# A minibinder for an Enterococcus HTH domain-containing protein

The target is an HTH domain-containing protein from Enterococcus.

Target sequence: MDSLATKLILNAHSKRSLQLLMLLEVNSDLTLSEISQKTNLSKRTIQADLNDLRYLFGDAIDLNGSLSGMRMTIHGYECYYAKKNYFLIKSH

Starting binder sequence: MSNKEIAKEVFEKLEEVAKKGSENQKALNEAEKKGESDKEIKEKQKKADEADKEFLKVRKYLKDKKIREEFLKEAKGSKRPLIKFLYKQLKQQ

Backbone model:
């Protein structure tokens, strides 16, 4: 694993990434515009954050965009949970 | 208990709390999707938060270098996805 890239992602916007992840856990088929409205983030920022989530979670998720919107698929809830906890929930 | 025995207990606790945490989070997510009452959502949120705290407590055992070293010896080569993930993360410490 590329630990430097992981540290840079976590230092820059882990709070923002957690909020985005939690939105996608509950909502299916949100367009980038709908995500932007709910998060108050630009579409460009949202796309960057989605790419960071793909990097951090790897095979535990798929983040697929379509005309219907963005959908997150979780492929193993225990592994997903562990990664979410480890990367995005601070131990302090 | 020896560090090896403690590491084995951490193995069991990690999988147990990860399963419990994932089940509670999934239940909360489904409740929100279905539009269950605010009372039901708050109760499930509380259980999910408690499971997160339990997972963090178990993670803290692995801050001890001796326990972490024994854990890594046991975890090496594991095919279990959770154990593989933690092996990679903890090896870098």
């Amino acid at each position: 694993m590329d630990s430097l890239a992981t540290k840079l992602i976590l230092n820059a916007h882990s709070k923002r990434s957690l909020q985005l992840l939690m939105l996608l856990e509950v909502n299916s088929d949100l367009t980038l515009s709908e995500i932007s409205q709910k998060t108050n983030l630009s579409k460009r920022t949202i796309q960057a954050d989605l790419n960071d989530l793909r990097y951090l979670f790897g095979d535990a998720i798929d983040l697929n965009g379509s005309l219907s919107g963005m959908r997150m698929t979780i492929h193993g809830y225990e592994c997903y949970y562990a990664k979410k906890n480890y990367f995005l929930i601070k131990s302090h | 208990m020896s560090n090896k025995e403690i590491a084995k207990e951490v193995f069991e606790k990690l999988e147990e709390v990860a399963k419990k945490g994932s089940e509670n989070q999934k239940a909360l997510n489904e409740a929100e999707k279905k539009g269950e009452s605010d009372k039901e959502i708050k109760e499930k949120q509380k259980k999910a938060d408690e499971a997160d705290k339990e997972f963090l407590k178990v993670r803290k055992y692995l801050k001890d270098k001796k326990i972490r070293e024994e854990f890594l010896k046991e975890a090496k080569g594991s095919k279990r996805p959770l154990i593989k993930f933690l092996y990679k993360q903890l090896k870098q410490q």

All the structures and binding effects that follow were inferred by computation, and none was observed in an experiment.

## Around the target's tyrosines

We began with two mutations in the binder, lysine 19 to methionine and phenylalanine 55 to tyrosine. Lys19 had rested against target Glu78, and Phe55 against target Tyr81, Ala82 and Asn85. As a result of the pair, much of the predicted affinity was lost. No reliable bound structure emerged, so the starting sequence remained our working design. Removing a positive charge beside a glutamate could have been costly, as could burying a hydroxyl.

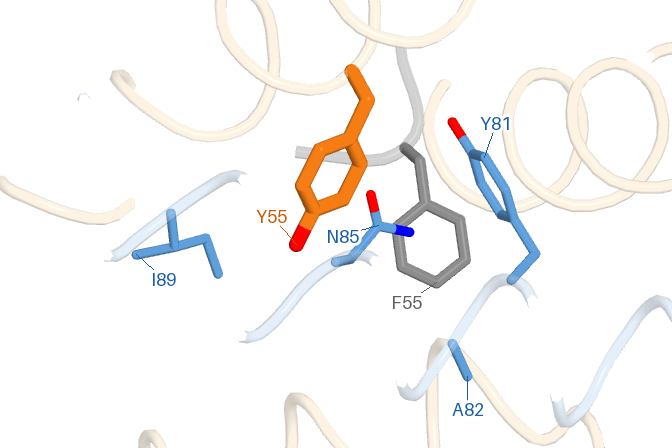
Phenylalanine 55 to tyrosine near target Tyr81, Ala82 and Asn85, with the old side chain gray, the new one orange and the target's residues blue. These views use one predicted model apiece and draw its polar contacts as dashes; the text counts only contacts that most of the models share.

Next came glycine 21 to glutamine with lysine 26 to tyrosine. In helix 1, Gly21 had grazed target Tyr81, while Lys26 lay against target Tyr77. Binding-wise, this variant was predicted to be severely impaired. Its position on the target was uncertain; perhaps the added bulk crowded those two rings.

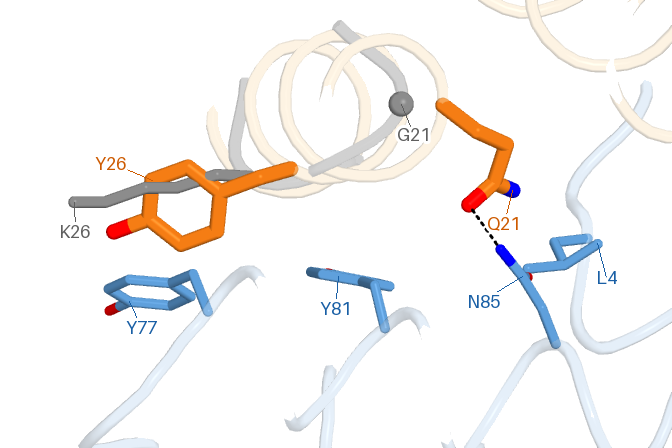
Lysine 26 to tyrosine and glycine 21 to glutamine, with target Tyr77 and Tyr81.

Then we took glutamine 25 to asparagine and phenylalanine 85 to tyrosine. Gln25 had only brushed target Glu25 and Lys84, whereas Phe85, in helix 4, sat among target Ala82, Lys83, Tyr86 and Phe87. These mutations probably impaired binding badly, by the calculation. There was no dependable complex to inspect, but that largely greasy patch may have been a poor home for a hydroxyl.

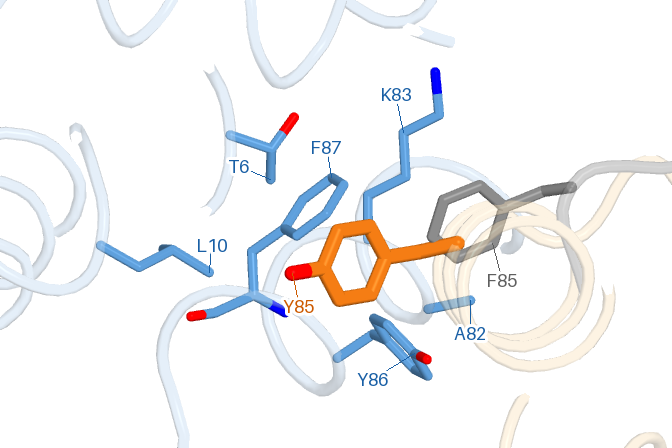
Phenylalanine 85 to tyrosine, overlaid on the earlier pose, near target Tyr86 and Phe87.

Phenylalanine 55 to tyrosine returned, now with alanine 18 to tyrosine. Ala18 had made glancing contact with target Glu78 and Tyr81, the ring that Phe55 also touched. With these mutations, predicted binding weakened sharply. The binder found no convincing placement, possibly because two enlarged side chains competed for space around Tyr81.

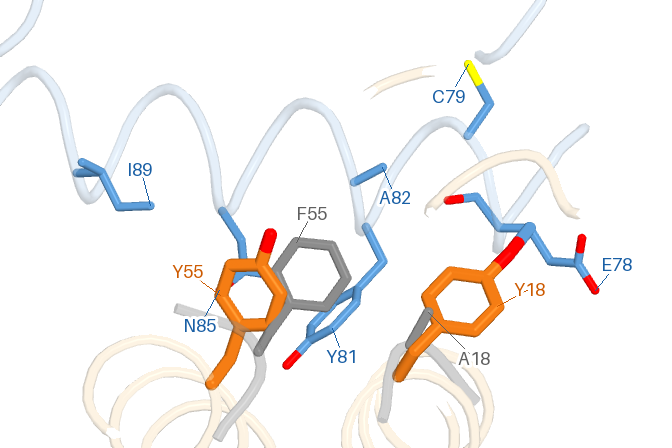
Phenylalanine 55 and alanine 18, each to tyrosine, around target Glu78, Tyr81 and Ala82.

What about a smaller side chain in helix 2? Phenylalanine 55 to valine replaced the ring beside target Tyr81, and phenylalanine 85 to tyrosine altered the one beside target Tyr86. As a result, modelled affinity fell steeply, and the docking became unreliable. Valine covers less surface and favors helices less, although either mutation could have been responsible.

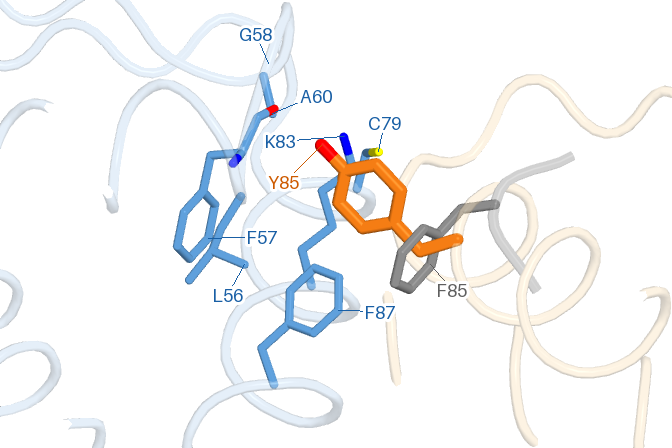
Phenylalanine 85 to tyrosine, overlaid on the earlier pose, with target Cys79, Lys83 and Phe87.

## Polar contacts and neighbouring packing

The next variant combined glutamine 25 to glycine, at the light contact with target Glu25 and Lys84, and asparagine 29 to methionine. Asn29 had hydrogen-bonded to target Tyr77. Binding-wise, the prediction was far poorer, with no trustworthy arrangement of the two chains. Methionine could not replace that hydrogen bond, and glycine may have loosened helix 1.

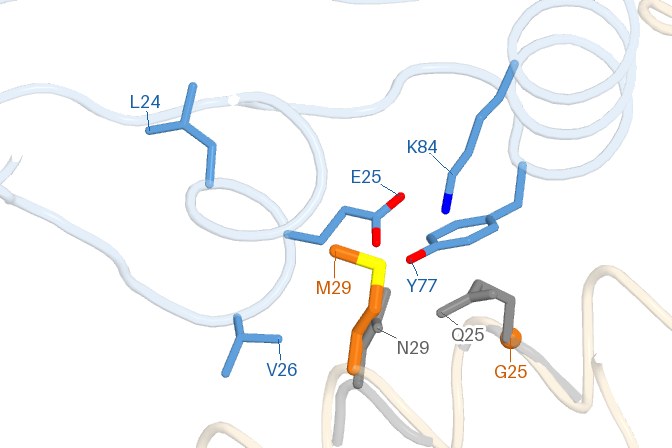
Asparagine 29 to methionine and glutamine 25 to glycine, overlaid on the earlier pose, near target Glu25, Tyr77 and Lys84.

We moved on to lysine 19 to alanine and aspartate 52 to valine. Lys19 had touched target Glu78, and Asp52 had both packed against target Tyr81 and hydrogen-bonded to it. This pair probably did great harm to predicted binding. The model could not settle the complex, plausibly because polar partners for both target residues had gone.

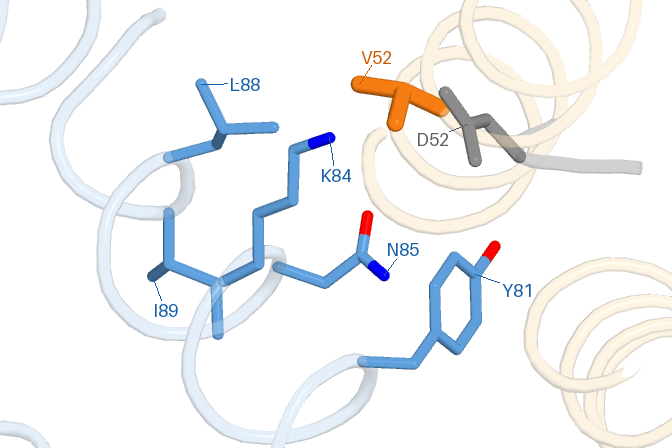
Aspartate 52 to valine among target Tyr81, Lys84 and Asn85.

Alanine 18 to tyrosine, at the margin of target Glu78 and Tyr81, was then paired with lysine 33 to glutamate, where the lysine had leaned on target Val26. With these, computed binding dropped a long way, and no clear binding mode remained. Tyr18 may have been too large, or the reversed charge may have disfavored the approach to nearby target Glu25.

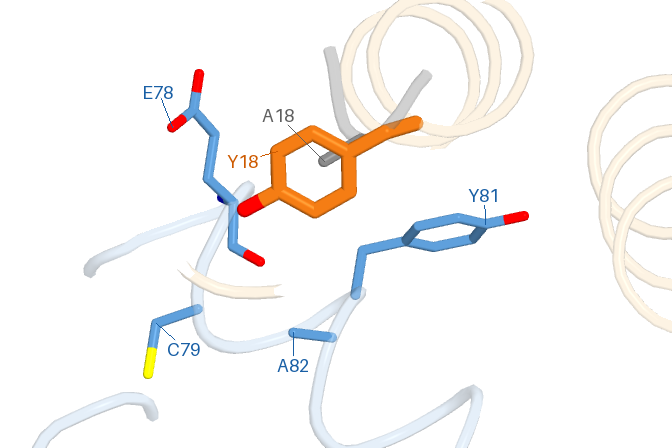
Alanine 18 to tyrosine beside target Glu78 and Tyr81.

Next were lysine 26 to tyrosine and phenylalanine 55 to leucine, whose original side chains had met target Tyr77 and the Tyr81 patch, respectively. As a result of these mutations, a great deal of predicted affinity was lost. The placement was again doubtful. Leucine preserved the hydrophobicity, so perhaps the flat ring mattered, but Tyr26 could equally explain the result.

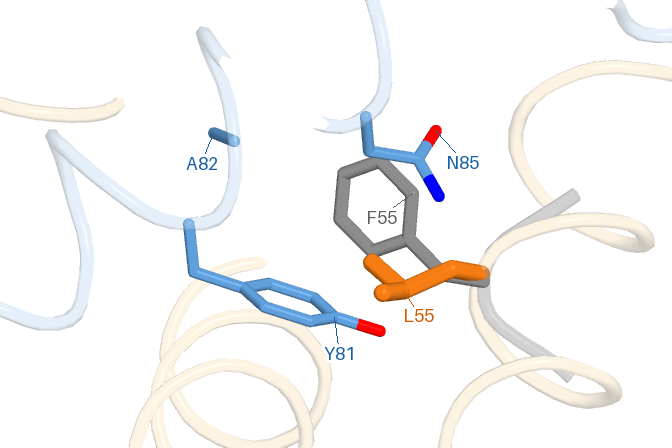
Phenylalanine 55 to leucine, overlaid on the earlier pose, with target Tyr81, Ala82 and Asn85.

Alanine 18 to serine made a small change near target Glu78 and Tyr81, while phenylalanine 85 to tryptophan enlarged the ring against target Tyr86 and Phe87. Binding-wise, the modelled variant was heavily impaired and lacked a credible docked structure. Tryptophan may not have fitted, and serine may have weakened the helix.

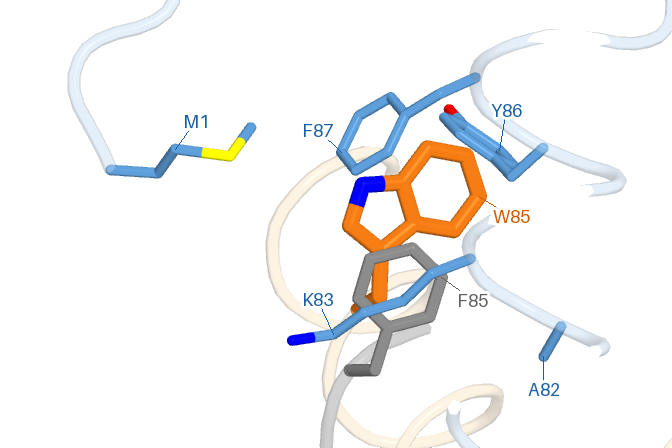
Phenylalanine 85 to tryptophan, overlaid on the earlier pose, near target Lys83, Tyr86 and Phe87.

## The rim of the interface

Now consider lysine 33 to leucine with glutamine 89 to asparagine. Lys33 had contacted target Val26, and Gln89 had spanned target Tyr86 and Phe87. According to the prediction, the pair probably impaired binding. Leu33 kept the Val26 contact, but Asn89 reached only Tyr86, suggesting that the shorter side chain fell short. We still held the starting design.

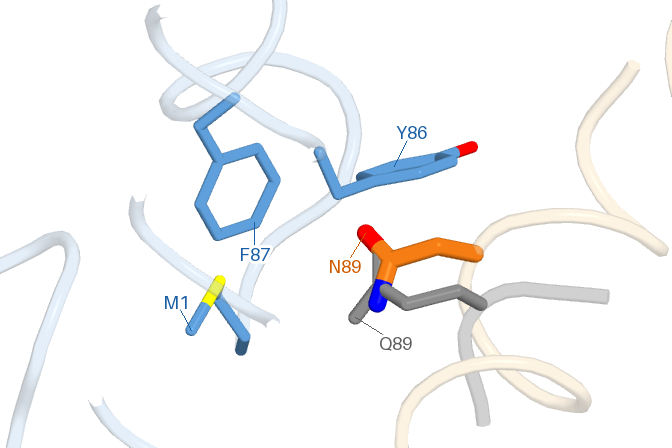
Glutamine 89 to asparagine beside target Tyr86 and Phe87.

In helix 2 came alanine 51 to leucine and lysine 63 to leucine. The old residues had just skimmed target Tyr81 and Ser91, respectively. With these mutations, predicted binding improved, and the variant became the working design.

Curiously, Leu51 still hardly touched Tyr81, and Leu63 made no lasting target contact. Instead, the binder shifted. Its Val17 now packed against target Tyr81, and its Gln25 hydrogen-bonded to target Glu25 and lay against Tyr77. Meanwhile, binder Ser22 lost its packing on Tyr81, Asp52 its hydrogen bond to that residue, and Lys33 its contact with Val26. The benefit seems to have come indirectly, through reseating, and neither leucine could be credited alone.

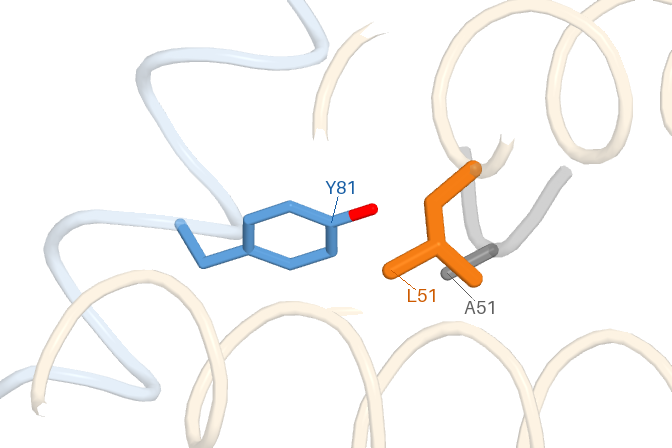
Alanine 51 to leucine near target Tyr81.

On that background, we tried glutamine 25 to lysine and proline 81 to valine. Gln25 had hydrogen-bonded to target Glu25 and Lys84 and packed against Tyr77 and Tyr80; binder Pro81 had touched target Glu78 and Cys79. As a result, expected affinity plunged, leaving no well-defined complex. An amide can both donate and accept hydrogen bonds, whereas lysine only donates and might have repelled Lys84. Losing proline could also have disturbed the start of helix 4.

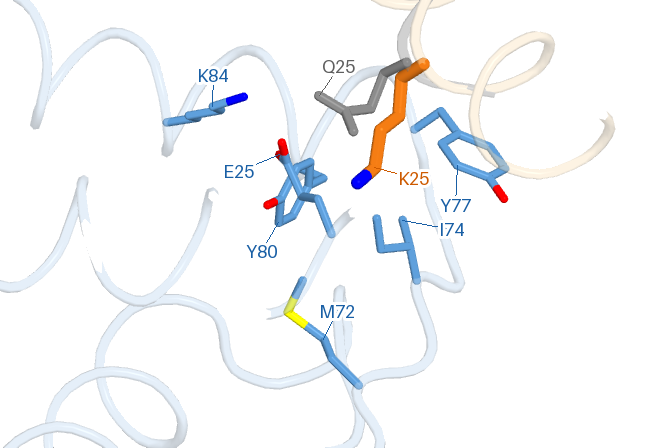
Glutamine 25 to lysine, overlaid on the earlier pose, among target Glu25, Tyr77, Tyr80 and Lys84.

Asparagine 29 to methionine came back, this time with leucine 82 to phenylalanine. Asn29 had packed against and hydrogen-bonded to target Tyr77, and Leu82 had rested on target Ala82. Binding-wise, the variant was predicted to be essentially unchanged, so it was not carried forward. Met29 moved to target Glu25 and Ile74, while Phe82 added packing on target Tyr81 and a backbone hydrogen bond to Glu78. Elsewhere, binder Asp52 regained its bond to Tyr81, but Val17 left that ring. Gains and losses apparently cancelled.

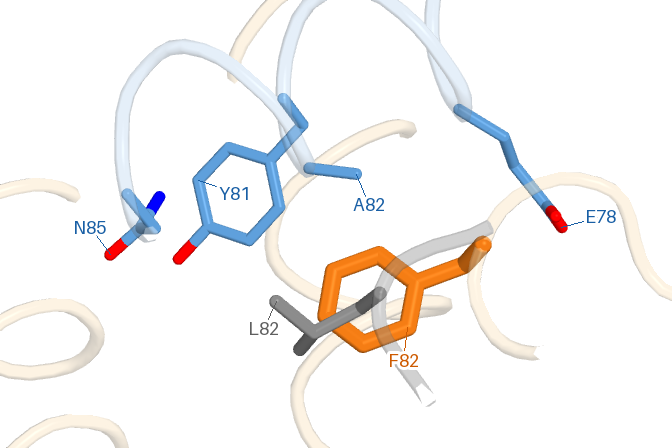
Leucine 82 to phenylalanine with target Glu78, Tyr81 and Ala82.

## The target's Val26 region and C-terminal end

Next came glutamate 32 to serine and leucine 56 to methionine. Glu32 had packed against target Val26 and hydrogen-bonded to Ser28, while Leu56 lay against target Leu88 and His92. By the calculation, these mutations probably improved binding, and both entered the working design. Ser32 hydrogen-bonded to the backbone of Val26, and Met56 added target Ile89 to the leucine's contacts. A compact donor and a flexible hydrophobic chain may each have fitted better, even though binder Gln45 lost touch with Val26 and Gln89 with target Tyr86.

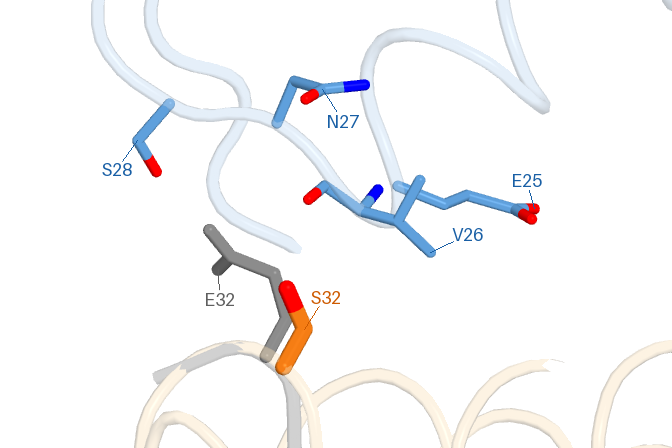
Glutamate 32 to serine beside target Val26, Asn27 and Ser28.

We then took leucine 51 to alanine and methionine 56 to alanine. Leu51 had been at the fringe of target Tyr81, and Met56 had covered target Leu88, Ile89 and His92. With both trimmed, modelled binding weakened greatly. Ala56 touched only target Ser91, binder Asp52 and Phe55 left Leu88, and Val17 left Tyr81. Ala51 and Asp52 formed hydrogen bonds to Tyr81, and Asp52 a salt bridge to target Lys84, but these apparently could not make up for the lost hydrophobic packing.

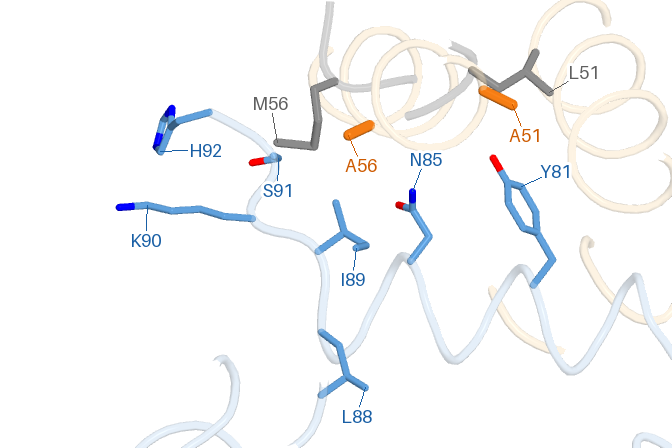
Methionine 56 and leucine 51, each to alanine, with target Tyr81, Leu88, Ile89 and His92.

Arginine 59 to methionine was paired with phenylalanine 85 to tyrosine. By now, Arg59 packed against target Ile89 and Phe85 against target Tyr86. As a result of these mutations, computed affinity declined markedly. Both contacts survived, Tyr85 added target Lys83, and binder Leu90 and Gln93 reached target Leu4. However, binder Phe55 and Met56 came away from target Leu88, and Leu82 from Asn85. Packing at the edge may have come at the expense of the centre.

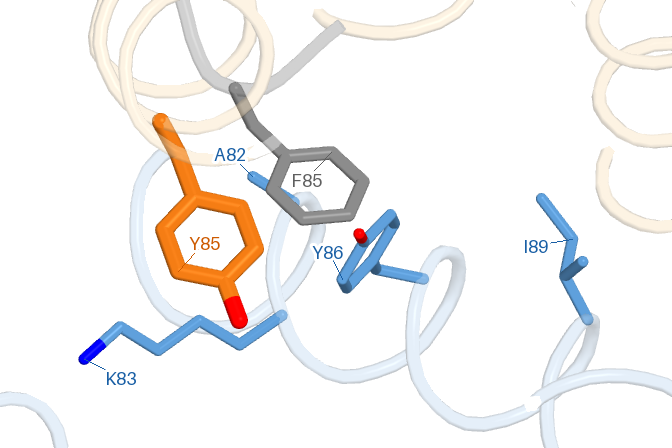
Phenylalanine 85 to tyrosine near target Lys83 and Tyr86.

Another variant carried valine 17 to alanine and serine 32 to lysine. Val17 had packed against target Tyr81, and Ser32 had bonded to the backbone of target Val26. Binding-wise, the prediction was much worse, with no secure placement. Alanine may have been too short to reach the ring, and lysine too long for the backbone contact.

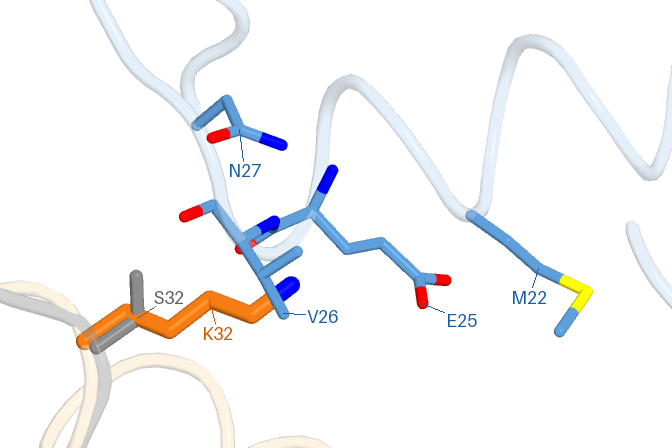
Serine 32 to lysine, overlaid on the earlier pose, with target Glu25, Val26 and Asn27.

We also tried asparagine 29 to lysine and arginine 59 to isoleucine, replacing the hydrogen-bond partner of target Tyr77 and a neighbour of target Ile89. These probably impaired predicted binding severely, and no reliable complex formed in the model. Since methionine had been tolerated at 29 in another pairing, the lost hydrogen bond alone seemed an incomplete explanation. The new charge, or the branched side chain at 59, may have contributed.

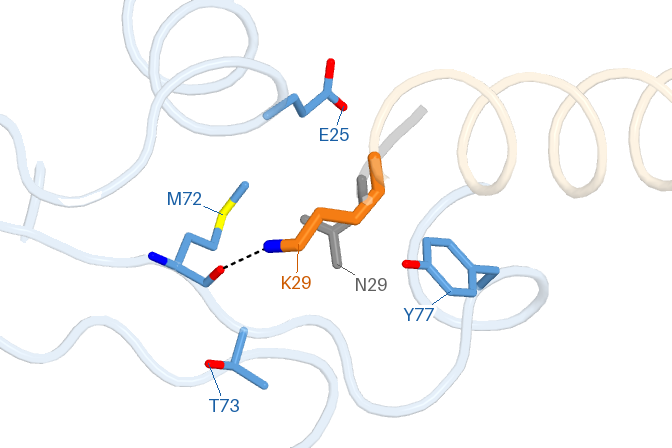
Asparagine 29 to lysine near target Glu25 and Tyr77.

## What the target wants

The best design overall carried glutamate 32 to serine, alanine 51 to leucine, leucine 56 to methionine and lysine 63 to leucine. It was predicted to bind far better than the start, with a confidently modelled interface.

Final binder sequence: MSNKEIAKEVFEKLEEVAKKGSENQKALNEASKKGESDKEIKEKQKKADELDKEFMKVRKYLLDKKIREEFLKEAKGSKRPLIKFLYKQLKQQ

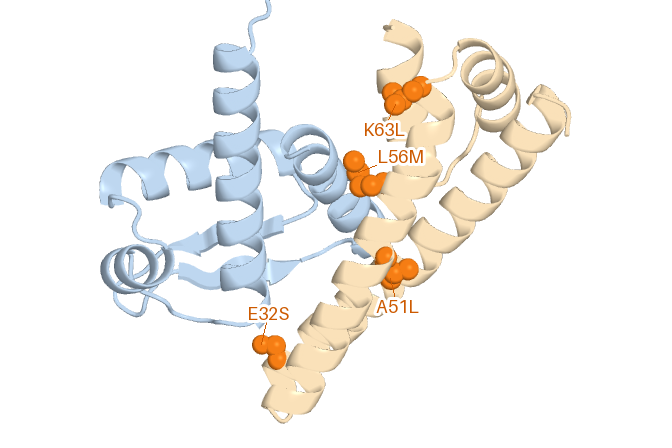
The final complex, with the target pale blue, the binder pale orange and the side chains that differ from the start as orange spheres.

Because mutations came in pairs, preferences at single positions remain inferences. The predictions favored hydrophobic coverage of target Leu88 and Ile89, supplied by an aromatic ring at binder position 55 and a long, flexible side chain at 56, with Arg59 alongside. They also favored valine at 17 against target Tyr81, phenylalanine at 85 against target Tyr86, and the paired leucines at 51 and 63, which seemed to act indirectly.

On the polar side, the models favored glutamine at binder position 25 to bridge target Glu25 and Lys84, and a small donor at 32 for the backbone of target Val26. Asparagine at 29 suited target Tyr77, though methionine could be accommodated.

The predictions argued against variants that replaced either phenylalanine, put tyrosine at 18 or 26, or introduced lysine at 25, 29 or 32. They also disfavored giving up the packing on target Leu88, even in exchange for new hydrogen bonds.